Side-chain recognition between a nanobody and an interleukin-18-like protein

The target was an interleukin-18-like protein from Elasmobranchii, the sharks and rays, possibly a single domain of it: MIKNIYGEVLIAHRDGNAGPVPIFDHRTFAEQTGNDSTNFNLVLYRTQLLKRMPRGIPIVFQIKVAGSDYHMYCTEEGDRKVVKFKEGSAPKNVEDNMKNIIFYQQTFDNTYSQFESAWALGWFLCTEVANRSHILGLKKVEKNQDEMIAVGLENVQ

The starting binder was a nanobody (VHH): QVQLVESGGGLVQPGGSLRLSCAASGSFSSIKFMGWYRQAPGEQRESVASMFKTGKTYYADSVKGRFTISRDNAKNTVALQMNSLKPEDTAVYYCHAVISYGKRATSYWGQGTQVTVSS

Predicted structure:
Amino acid sequence: MIKNIYGEVLIAHRDGNAGPVPIFDHRTFAEQTGNDSTNFNLVLYRTQLLKRMPRGIPIVFQIKVAGSDYHMYCTEEGDRKVVKFKEGSAPKNVEDNMKNIIFYQQTFDNTYSQFESAWALGWFLCTEVANRSHILGLKKVEKNQDEMIAVGLENVQ
Amino acid sequence: QVQLVESGGGLVQPGGSLRLSCAASGSFSSIKFMGWYRQAPGEQRESVASMFKTGKTYYADSVKGRFTISRDNAKNTVALQMNSLKPEDTAVYYCHAVISYGKRATSYWGQGTQVTVSS
Repeated sequence: MIKNIYGEVLIAHRDGNAGPVPIFDHRTFAEQTGNDSTNFNLVLYRTQLLKRMPRGIPIVFQIKVAGSDYHMYCTEEGDRKVVKFKEGSAPKNVEDNMKNIIFYQQTFDNTYSQFESAWALGWFLCTEVANRSHILGLKKVEKNQDEMIAVGLENVQ
Repeated sequence: QVQLVESGGGLVQPGGSLRLSCAASGSFSSIKFMGWYRQAPGEQRESVASMFKTGKTYYADSVKGRFTISRDNAKNTVALQMNSLKPEDTAVYYCHAVISYGKRATSYWGQGTQVTVSS
């Protein structure tokens, strides 16, 4: 499971015929259910994308929702950078034109990681407020470390 | 291990003020943040104000400039000063803490305290 600094769980949430969206929601639900839409798989790549991986381990976030495979990607909507899900499994190999699905896993602190977009260097996965709830978004890191980019990884085994 | 106890809720007229307090008891380790959520009937919970271990604060846009979070480390308390209250601030307010135990972090919640803003 993927958690933010608030202890909320990242959910691939599907409402009707639209594709899933990345939201953060209730910790007690995530602790109890083993909900399939919360079981993210991080696909690791050790490719020519980075020589010695100076920005961290390149990964793709993959999840199965209602029997279909999805993976996370970055794009622009207007002048905002956003995170969405695209149907399909993570590719076997990544190429230079696939930066929008690649994130660099880095250390935030002893407890949390942080994930930099390969598509938008200096931008990190973050907790973002939308309509009084939290969603997964992208944020440019300022001088100081920002708790909103802290991401916890917990095995559900 | 850790319990959070809220106090200070109640009924107030629009434009009024309330101060919520949350005391933490039990065994502490590394507190990553303390803060306040609220939930109105039929609505989703929303984060209202947060204070991280670094002293940084975050506020929901709807309360920015009206609410102030503060912390007393000696008493392990966090407080929320709520000024210029509006009917849309009516909700159950929950104290929330995230405490790290190595590579794991655990959420703790208070029981909630009702705040009602009504003329």

Residues are numbered sequentially along each chain, not by an antibody scheme. No assay was run, and every structure and effect on binding was a model's prediction.

The site centred on the target's Tyr6, a loop residue against which the binder's Phe33, Tyr37, His96 and Val98 gathered. The binder's CDR2 met Ile5 and the helical residues Glu147 and Met148, while CDR1 and CDR3 reached the target's stretch from Asp109 to Tyr112. Each round mutated the reference, the best design so far, which was replaced only when a variant surpassed it.

The first round put leucine in place of Phe52 in CDR2 and lysine in place of Ala105 in CDR3. Phe52 had rested against the target's Ile5, Glu147 and Met148, while Ala105 only grazed Thr111, Tyr112 and Glu154. The variant was predicted to bind far less strongly than the reference. No reliable complex emerged, so the contacts could not show which mutation was responsible.

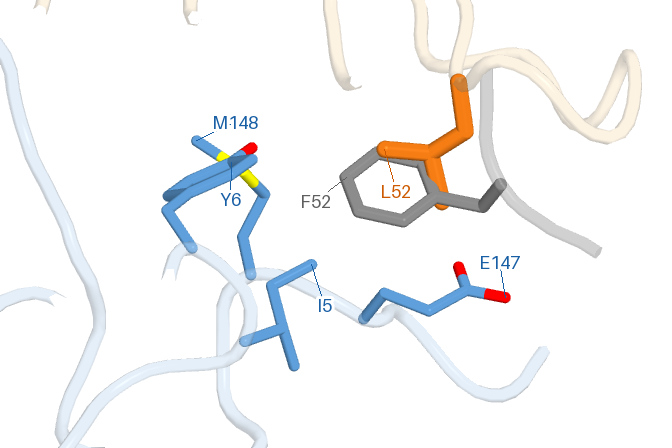
Leucine in place of Phe52, with the old side chain gray, the new one orange and the target's Ile5, Tyr6, Glu147 and Met148 blue. Dashes in these pictures mark polar contacts in a single prediction; some don't hold up in repeat predictions, and the text doesn't count them.

The second round introduced leucine in place of Phe33 in CDR1, asparagine in place of Thr54 in CDR2, and, in CDR3, proline in place of Val98 and phenylalanine in place of Ser107. Phe33 and Val98 had lain against the target's Tyr6, Thr54 had hydrogen-bonded to Glu147, and Ser107 had brushed Tyr6 and Gly7. The binder's modelled hold was much weaker, and its position was uncertain. Changing several neighbours of Tyr6 at once may have spoiled the fit around that ring.

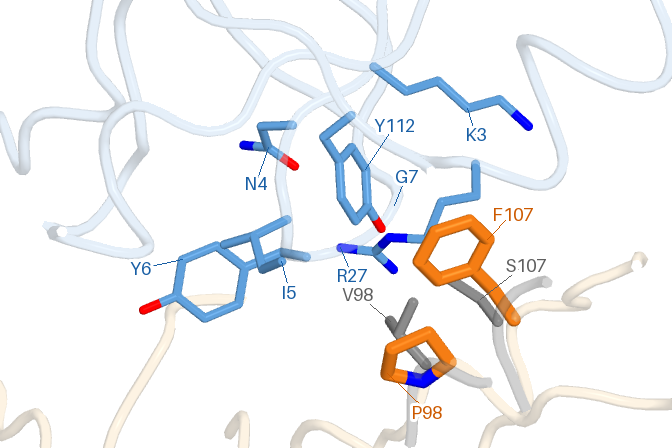
Phenylalanine in place of Ser107 and proline in place of Val98, laid onto the earlier pose near the target's Ile5, Tyr6 and Gly7.

The third round combined arginine in place of Lys32, threonine in place of Lys56, aspartate in place of Ser100 and glycine in place of Lys103. Lys32, in CDR1, had formed a salt bridge with the target's Asp109 and leaned on Tyr112. Lys56 had hydrogen-bonded to the Gln145 backbone and Ser100 to Thr111, while Lys103 skirted Asn110 and Thr111. The variant was expected to attach about as firmly, and the reference stood. Arg32 kept both partners and added Ile5, and Asp100 still bonded to Thr111. Thr56 and Gly103 made little contact, and the binder's Gly102 lost its backbone bond to Thr111, so gains and losses may have cancelled.

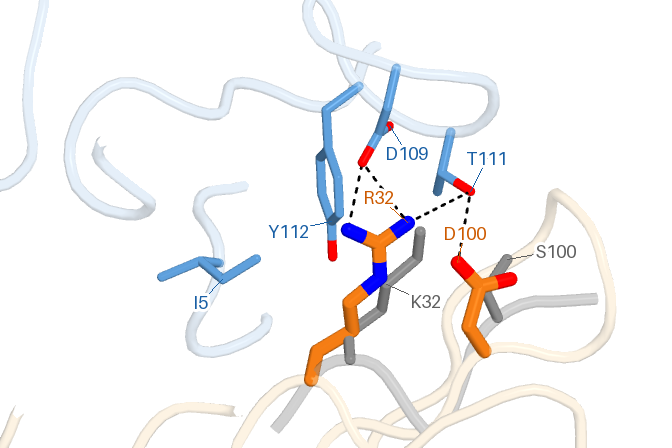
Arginine in place of Lys32 and aspartate in place of Ser100, with the target's Ile5, Asp109, Thr111 and Tyr112.

The fourth round tested only alanine in place of Val98, which had packed against the target's Tyr6. The mutation was predicted to be detrimental to binding. Ala98 left the ring and merely grazed Ile5. Elsewhere, the binder's Tyr58 reached Val129, and its Lys56 paired with Asp146 but neared the like-charged Lys139. Valine's branched side chain probably covered Tyr6 better than a lone methyl group could.

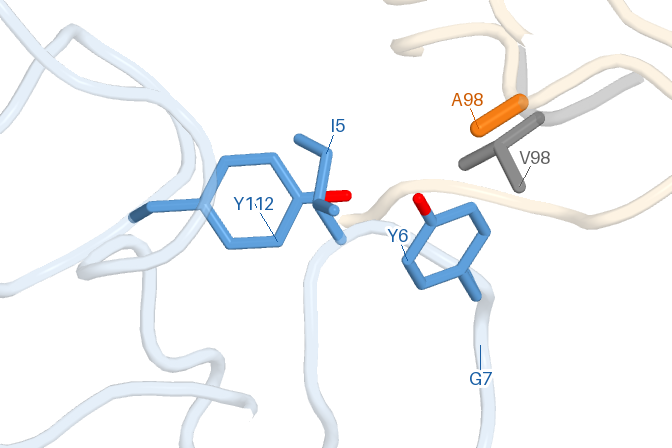
Alanine in place of Val98, with the target's Ile5, Tyr6, Gly7 and Tyr112.

The fifth round brought arginine in place of Phe33, arginine in place of Ser50, proline in place of Phe52 and aspartate in place of Thr54. Phe33 had contacted the target's Tyr6, as had Ser50 faintly, while Phe52 and Thr54 both met Glu147. The target was predicted to find this a far looser partner, and no dependable arrangement was obtained. Bulky charges beside Tyr6, an acid facing Glu147 and a proline constraining CDR2 were all plausible causes.

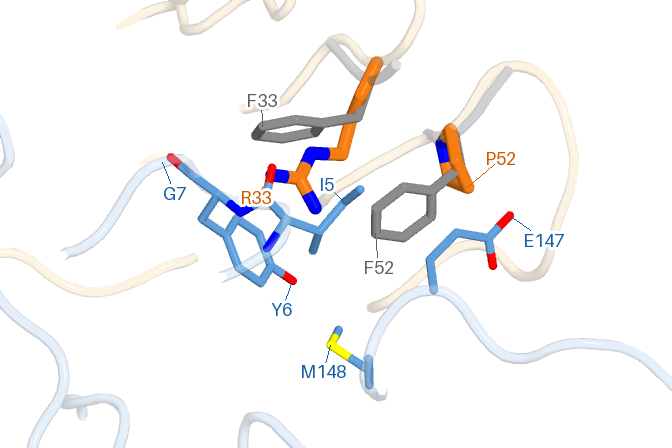
Arginine in place of Phe33 and proline in place of Phe52, laid onto the earlier pose beside the target's Ile5, Tyr6, Glu147 and Met148.

The sixth round placed tyrosine in place of Phe52, adding a hydroxyl to the ring that touched the target's Ile5, Glu147 and Met148. The variant was computed to bind less strongly. Tyr52 kept Ile5 and Glu147 but not Met148, while the binder's Lys32 and Lys103 gained hydrogen bonds to Asn110. A polar tip on so long a side chain may have fitted poorly in these partly nonpolar surroundings.

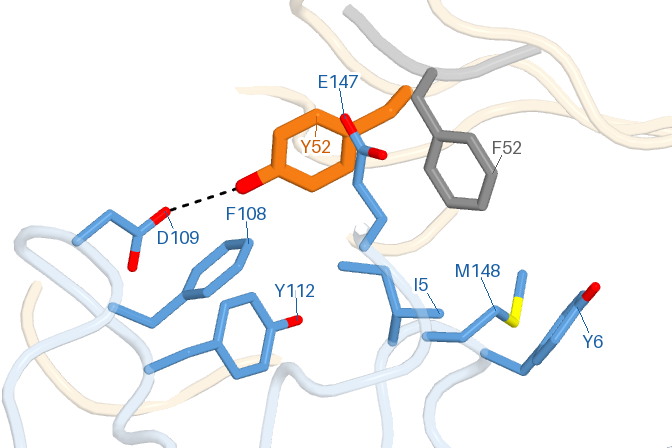
Tyrosine in place of Phe52, with target residues including Ile5, Tyr6, Glu147 and Met148.

The seventh round altered CDR3, with asparagine in place of both His96 and Gly102. His96 had packed on the target's Tyr6 and hydrogen-bonded to its backbone, and the backbone of Gly102 had bonded to Thr111. The predicted hold was weaker. Asn96 scarcely reached Tyr6 and Asn102 found no lasting partner, although the binder's Ala105 settled against Tyr112. Either lost anchor could have accounted for the decline.

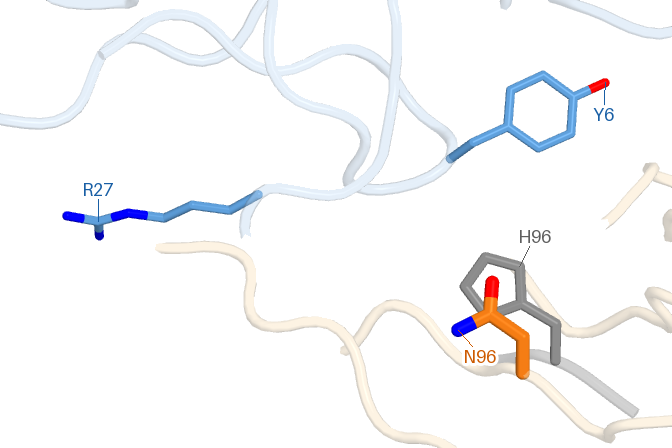
Asparagine in place of His96, with the target's Tyr6 and Arg27.

The eighth round used threonine in place of Ser100, which had hydrogen-bonded to the target's Thr111, and leucine in place of Lys103, which had lightly touched Asn110 and Thr111. The binder was expected to attach less firmly. Leu103 packed against Asn110, but Thr100 and the binder's Gly102 both lost their bonds to Thr111. Nonpolar contact with a polar residue was apparently a poor exchange for those bonds.

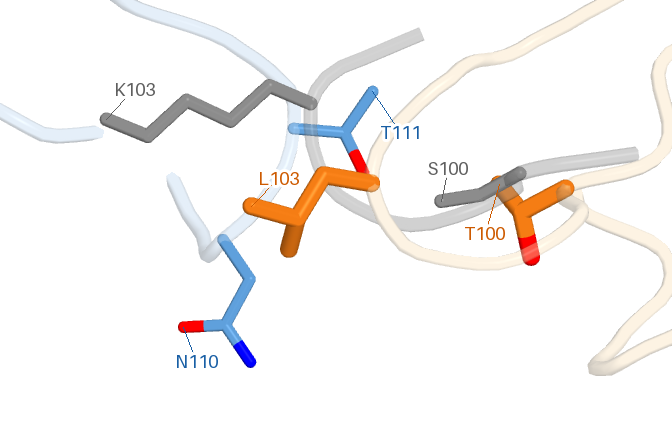
Leucine in place of Lys103 and threonine in place of Ser100, with the target's Asn110 and Thr111.

The ninth round set aspartate in place of Lys32, the partner of the target's Asp109 and Tyr112, and lysine in place of Arg104, a CDR3 residue marginally in touch with Thr111 and Glu154. The pair was predicted to impair binding. Asp32 hydrogen-bonded to Tyr112 but could form no salt bridge with another acid, while Lys104 remained peripheral. The charge reversal was the likelier cause, though it was not tested alone.

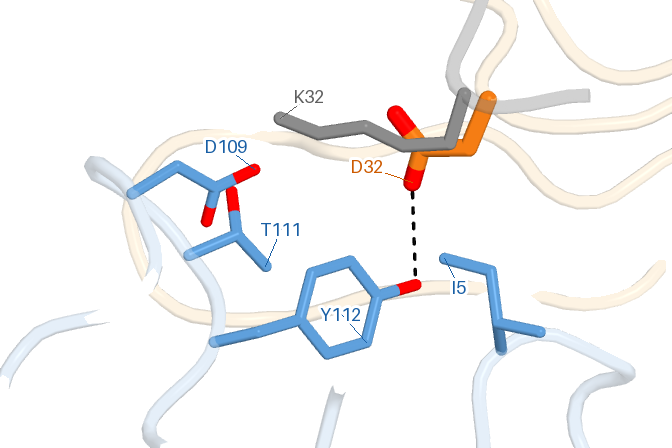
Aspartate in place of Lys32, with the target's Ile5, Asp109, Thr111 and Tyr112.

The tenth round tested only isoleucine in place of Ala105, which had made glancing contact with the target's Thr111, Tyr112 and Glu154. The target was predicted to find the variant a tighter partner, and it became the reference. Ile105 packed against Lys3, Thr111, Tyr112 and Gly152, and its backbone hydrogen-bonded to Lys3 and Glu154. The binder's Lys32 and Lys103 also bonded to Asn110. The larger hydrophobic side chain probably filled space that alanine had left open and seated CDR3 more closely.

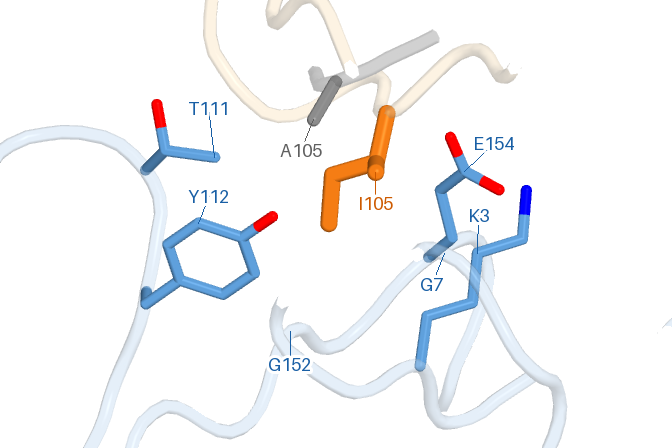
Isoleucine in place of Ala105, with the target's Lys3, Gly7, Thr111, Tyr112, Gly152 and Glu154.

The eleventh round introduced arginine in place of Lys32, threonine in place of Ser50, arginine in place of Ile105 and asparagine in place of Ser107. Lys32 had engaged the target's Asp109, Asn110 and Tyr112, Ile105 had held its newly gained contacts, and both serines had lain at the edge of Tyr6. The variant was predicted to bind far less strongly, with no trustworthy placement on the target. Arg105 was a natural suspect, since it replaced close packing with a positive charge near the target's Lys3. The first round had also put a positive charge there, but neither round isolated it.

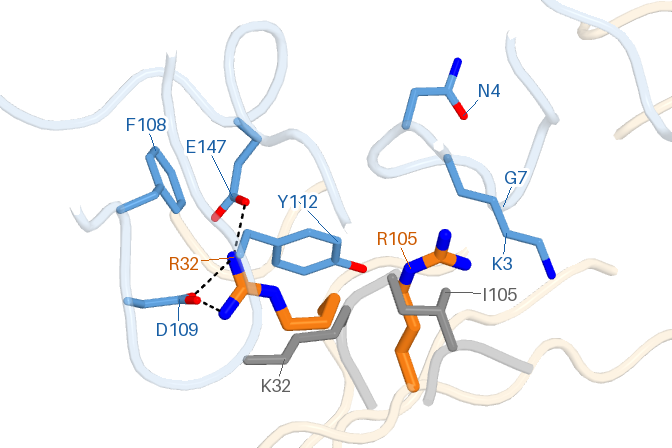
Arginine in place of both Ile105 and Lys32, with target residues including Lys3, Asp109 and Tyr112.

The twelfth round combined threonine in place of Phe52, alanine in place of Val98, asparagine in place of Gly102 and alanine in place of Ser107. Phe52 had touched the target's Ile5, Tyr6, Glu147 and Met148. Val98 had packed on Tyr6, Gly102 had bonded to Thr111, and Ser107 had grazed Tyr6 and Gly7. The modelled hold was weaker. Thr52 retained only Glu147, Ala98 still met Tyr6, Ala107 stayed marginal and Asn102 lost its bond. Neighbouring CDR3 residues also lost packing on Thr111 and Lys3. Ala98 and Asn102 had both appeared in variants with weaker predicted binding, so Thr52 could not be singled out.

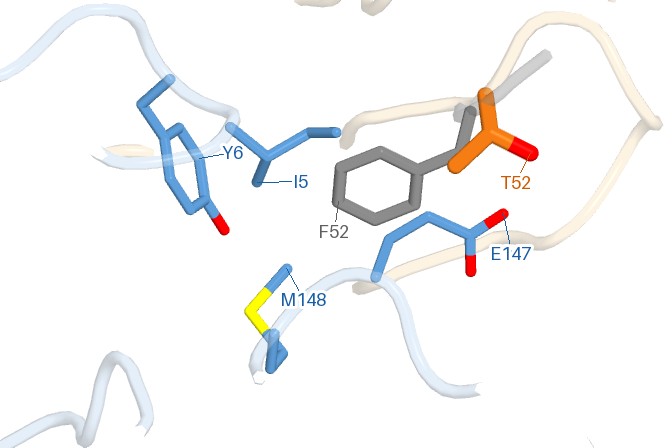
Threonine in place of Phe52, with the target's Ile5, Tyr6, Glu147 and Met148.

The thirteenth round tested only glutamate in place of Ser50, a CDR2 residue just within reach of the target's Tyr6. The binder was expected to attach less firmly. Glu50 packed against Tyr6 and hydrogen-bonded to it, but the binder's Tyr37 lost its contacts with the target's His26, and Lys32 lost its bond to Asn110. The cost of partly burying a carboxylate may have outweighed the new bond.

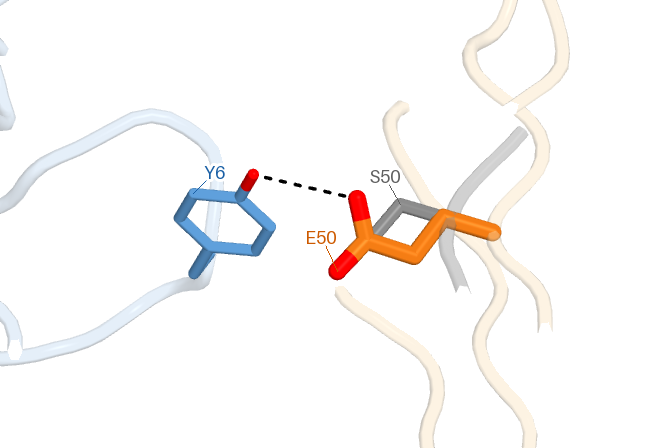
Glutamate in place of Ser50, with the target's Tyr6.

The fourteenth round put isoleucine in place of Phe33, which had packed on the target's Tyr6, and asparagine in place of Ser107, which had brushed Tyr6 and Gly7. The pair was predicted to benefit binding, and both mutations joined Ile105 in the reference. Ile33 maintained the contact with Tyr6, while Asn107 lay against Gly7 and hydrogen-bonded to its backbone. The binder's Lys32 lost Asn110 and Phe52 lost Met148. The longer reach of the asparagine amide offered a plausible explanation, although Ile33 may have contributed.

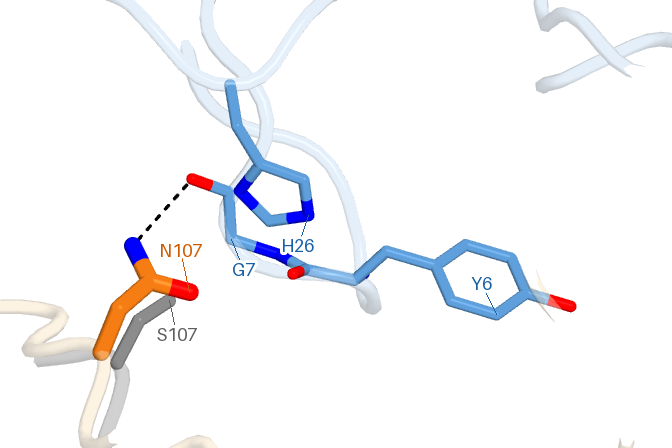
Asparagine in place of Ser107, with the target's Tyr6, Gly7 and His26.

The fifteenth round brought arginine in place of Lys32, threonine in place of Phe52, serine in place of Thr54 and phenylalanine in place of Tyr58. Lys32 had engaged the target's Asp109 and Tyr112, and Phe52 had covered Ile5 and Glu147. Thr54 had bonded to Glu147, and Tyr58 had rested on Val129 and Met148. The target was predicted to find this a tighter partner, and all four mutations were carried forward. Arg32 kept the old contacts and added a hydrogen bond to Thr111, while Phe58 retained Val129. Thr52 and Ser54 both hydrogen-bonded to Glu147, the serine through its backbone as well. Small hydroxyl side chains probably suited that carboxylate, but no mutation could be credited alone.

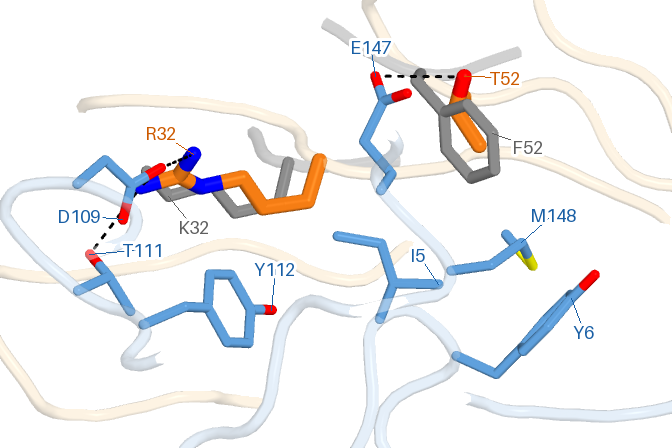
Arginine in place of Lys32 and threonine in place of Phe52, with target residues including Asp109, Thr111, Tyr112 and Glu147.

The sixteenth round used aspartate in place of Ser50, isoleucine in place of Phe58, glutamine in place of Gly102 and lysine in place of Arg104. Ser50 had grazed the target's Tyr6 and Arg104 its Glu154, while Phe58 had packed on Val129 and Gly102 had bonded to Thr111. The variant was computed to bind far less strongly, and the binder shifted on the target. Asp50 bonded to Tyr6 and Ile58 touched Val129 and Met148, but Gln102 and Lys104 had no stable partners. The binder's Tyr37 lost His26, and Arg32 left Tyr112. An acid at position 50 and the loss of Gly102 both echoed earlier setbacks and may have added together.

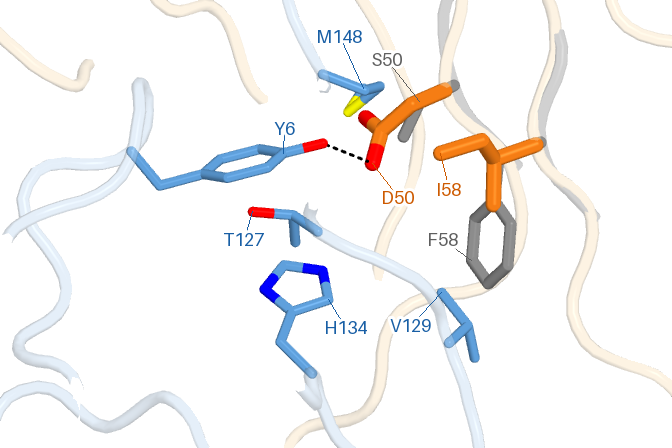
Isoleucine in place of Phe58 and aspartate in place of Ser50, with the old binder laid onto the new pose near the target's Tyr6, Val129 and Met148.

The best design was that of the fifteenth round, with a confidently modelled interface and far stronger predicted binding than the start. It carried Arg32, Ile33, Thr52, Ser54, Phe58, Ile105 and Asn107: QVQLVESGGGLVQPGGSLRLSCAASGSFSSIRIMGWYRQAPGEQRESVASMTKSGKTFYADSVKGRFTISRDNAKNTVALQMNSLKPEDTAVYYCHAVISYGKRITNYWGQGTQVTVSS

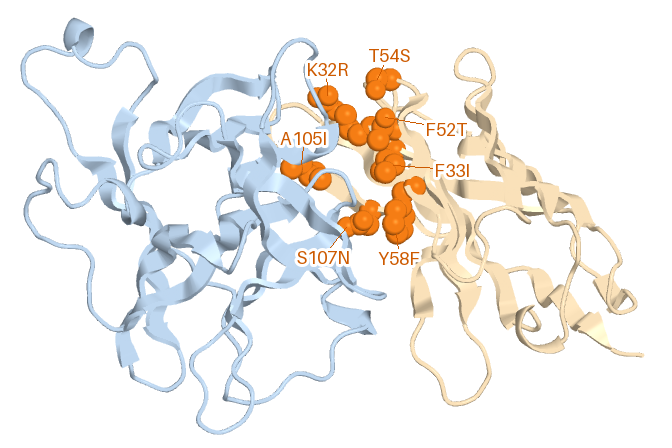
The whole final complex, with the target pale blue, the binder pale orange and the side chains that differ from the start as orange spheres.

The predictions favored nonpolar cover for the target's Tyr6, supplied by the binder's Ile33 and Val98, and a branched hydrophobic residue at position 105 against Lys3, Thr111, Tyr112 and Gly152. Ile105 was the only gain traced to a single mutation. The favored combinations also offered a positive charge at position 32 for Asp109, small hydroxyl side chains at 52 and 54 for Glu147, a ring at 58 for Val129 and an amide at 107 for the Gly7 backbone. Ser100 and Gly102 held Thr111, while the binder's framework residues Tyr37 and Trp109 covered the target's His26 and Phe29.

The predictions disfavored alanine at binder position 98, tyrosine at 52 and an acid at 50. On the weaker evidence of combined mutations, they also argued against an acid at 32, a positive charge at 105 and the replacement of His96 or Gly102.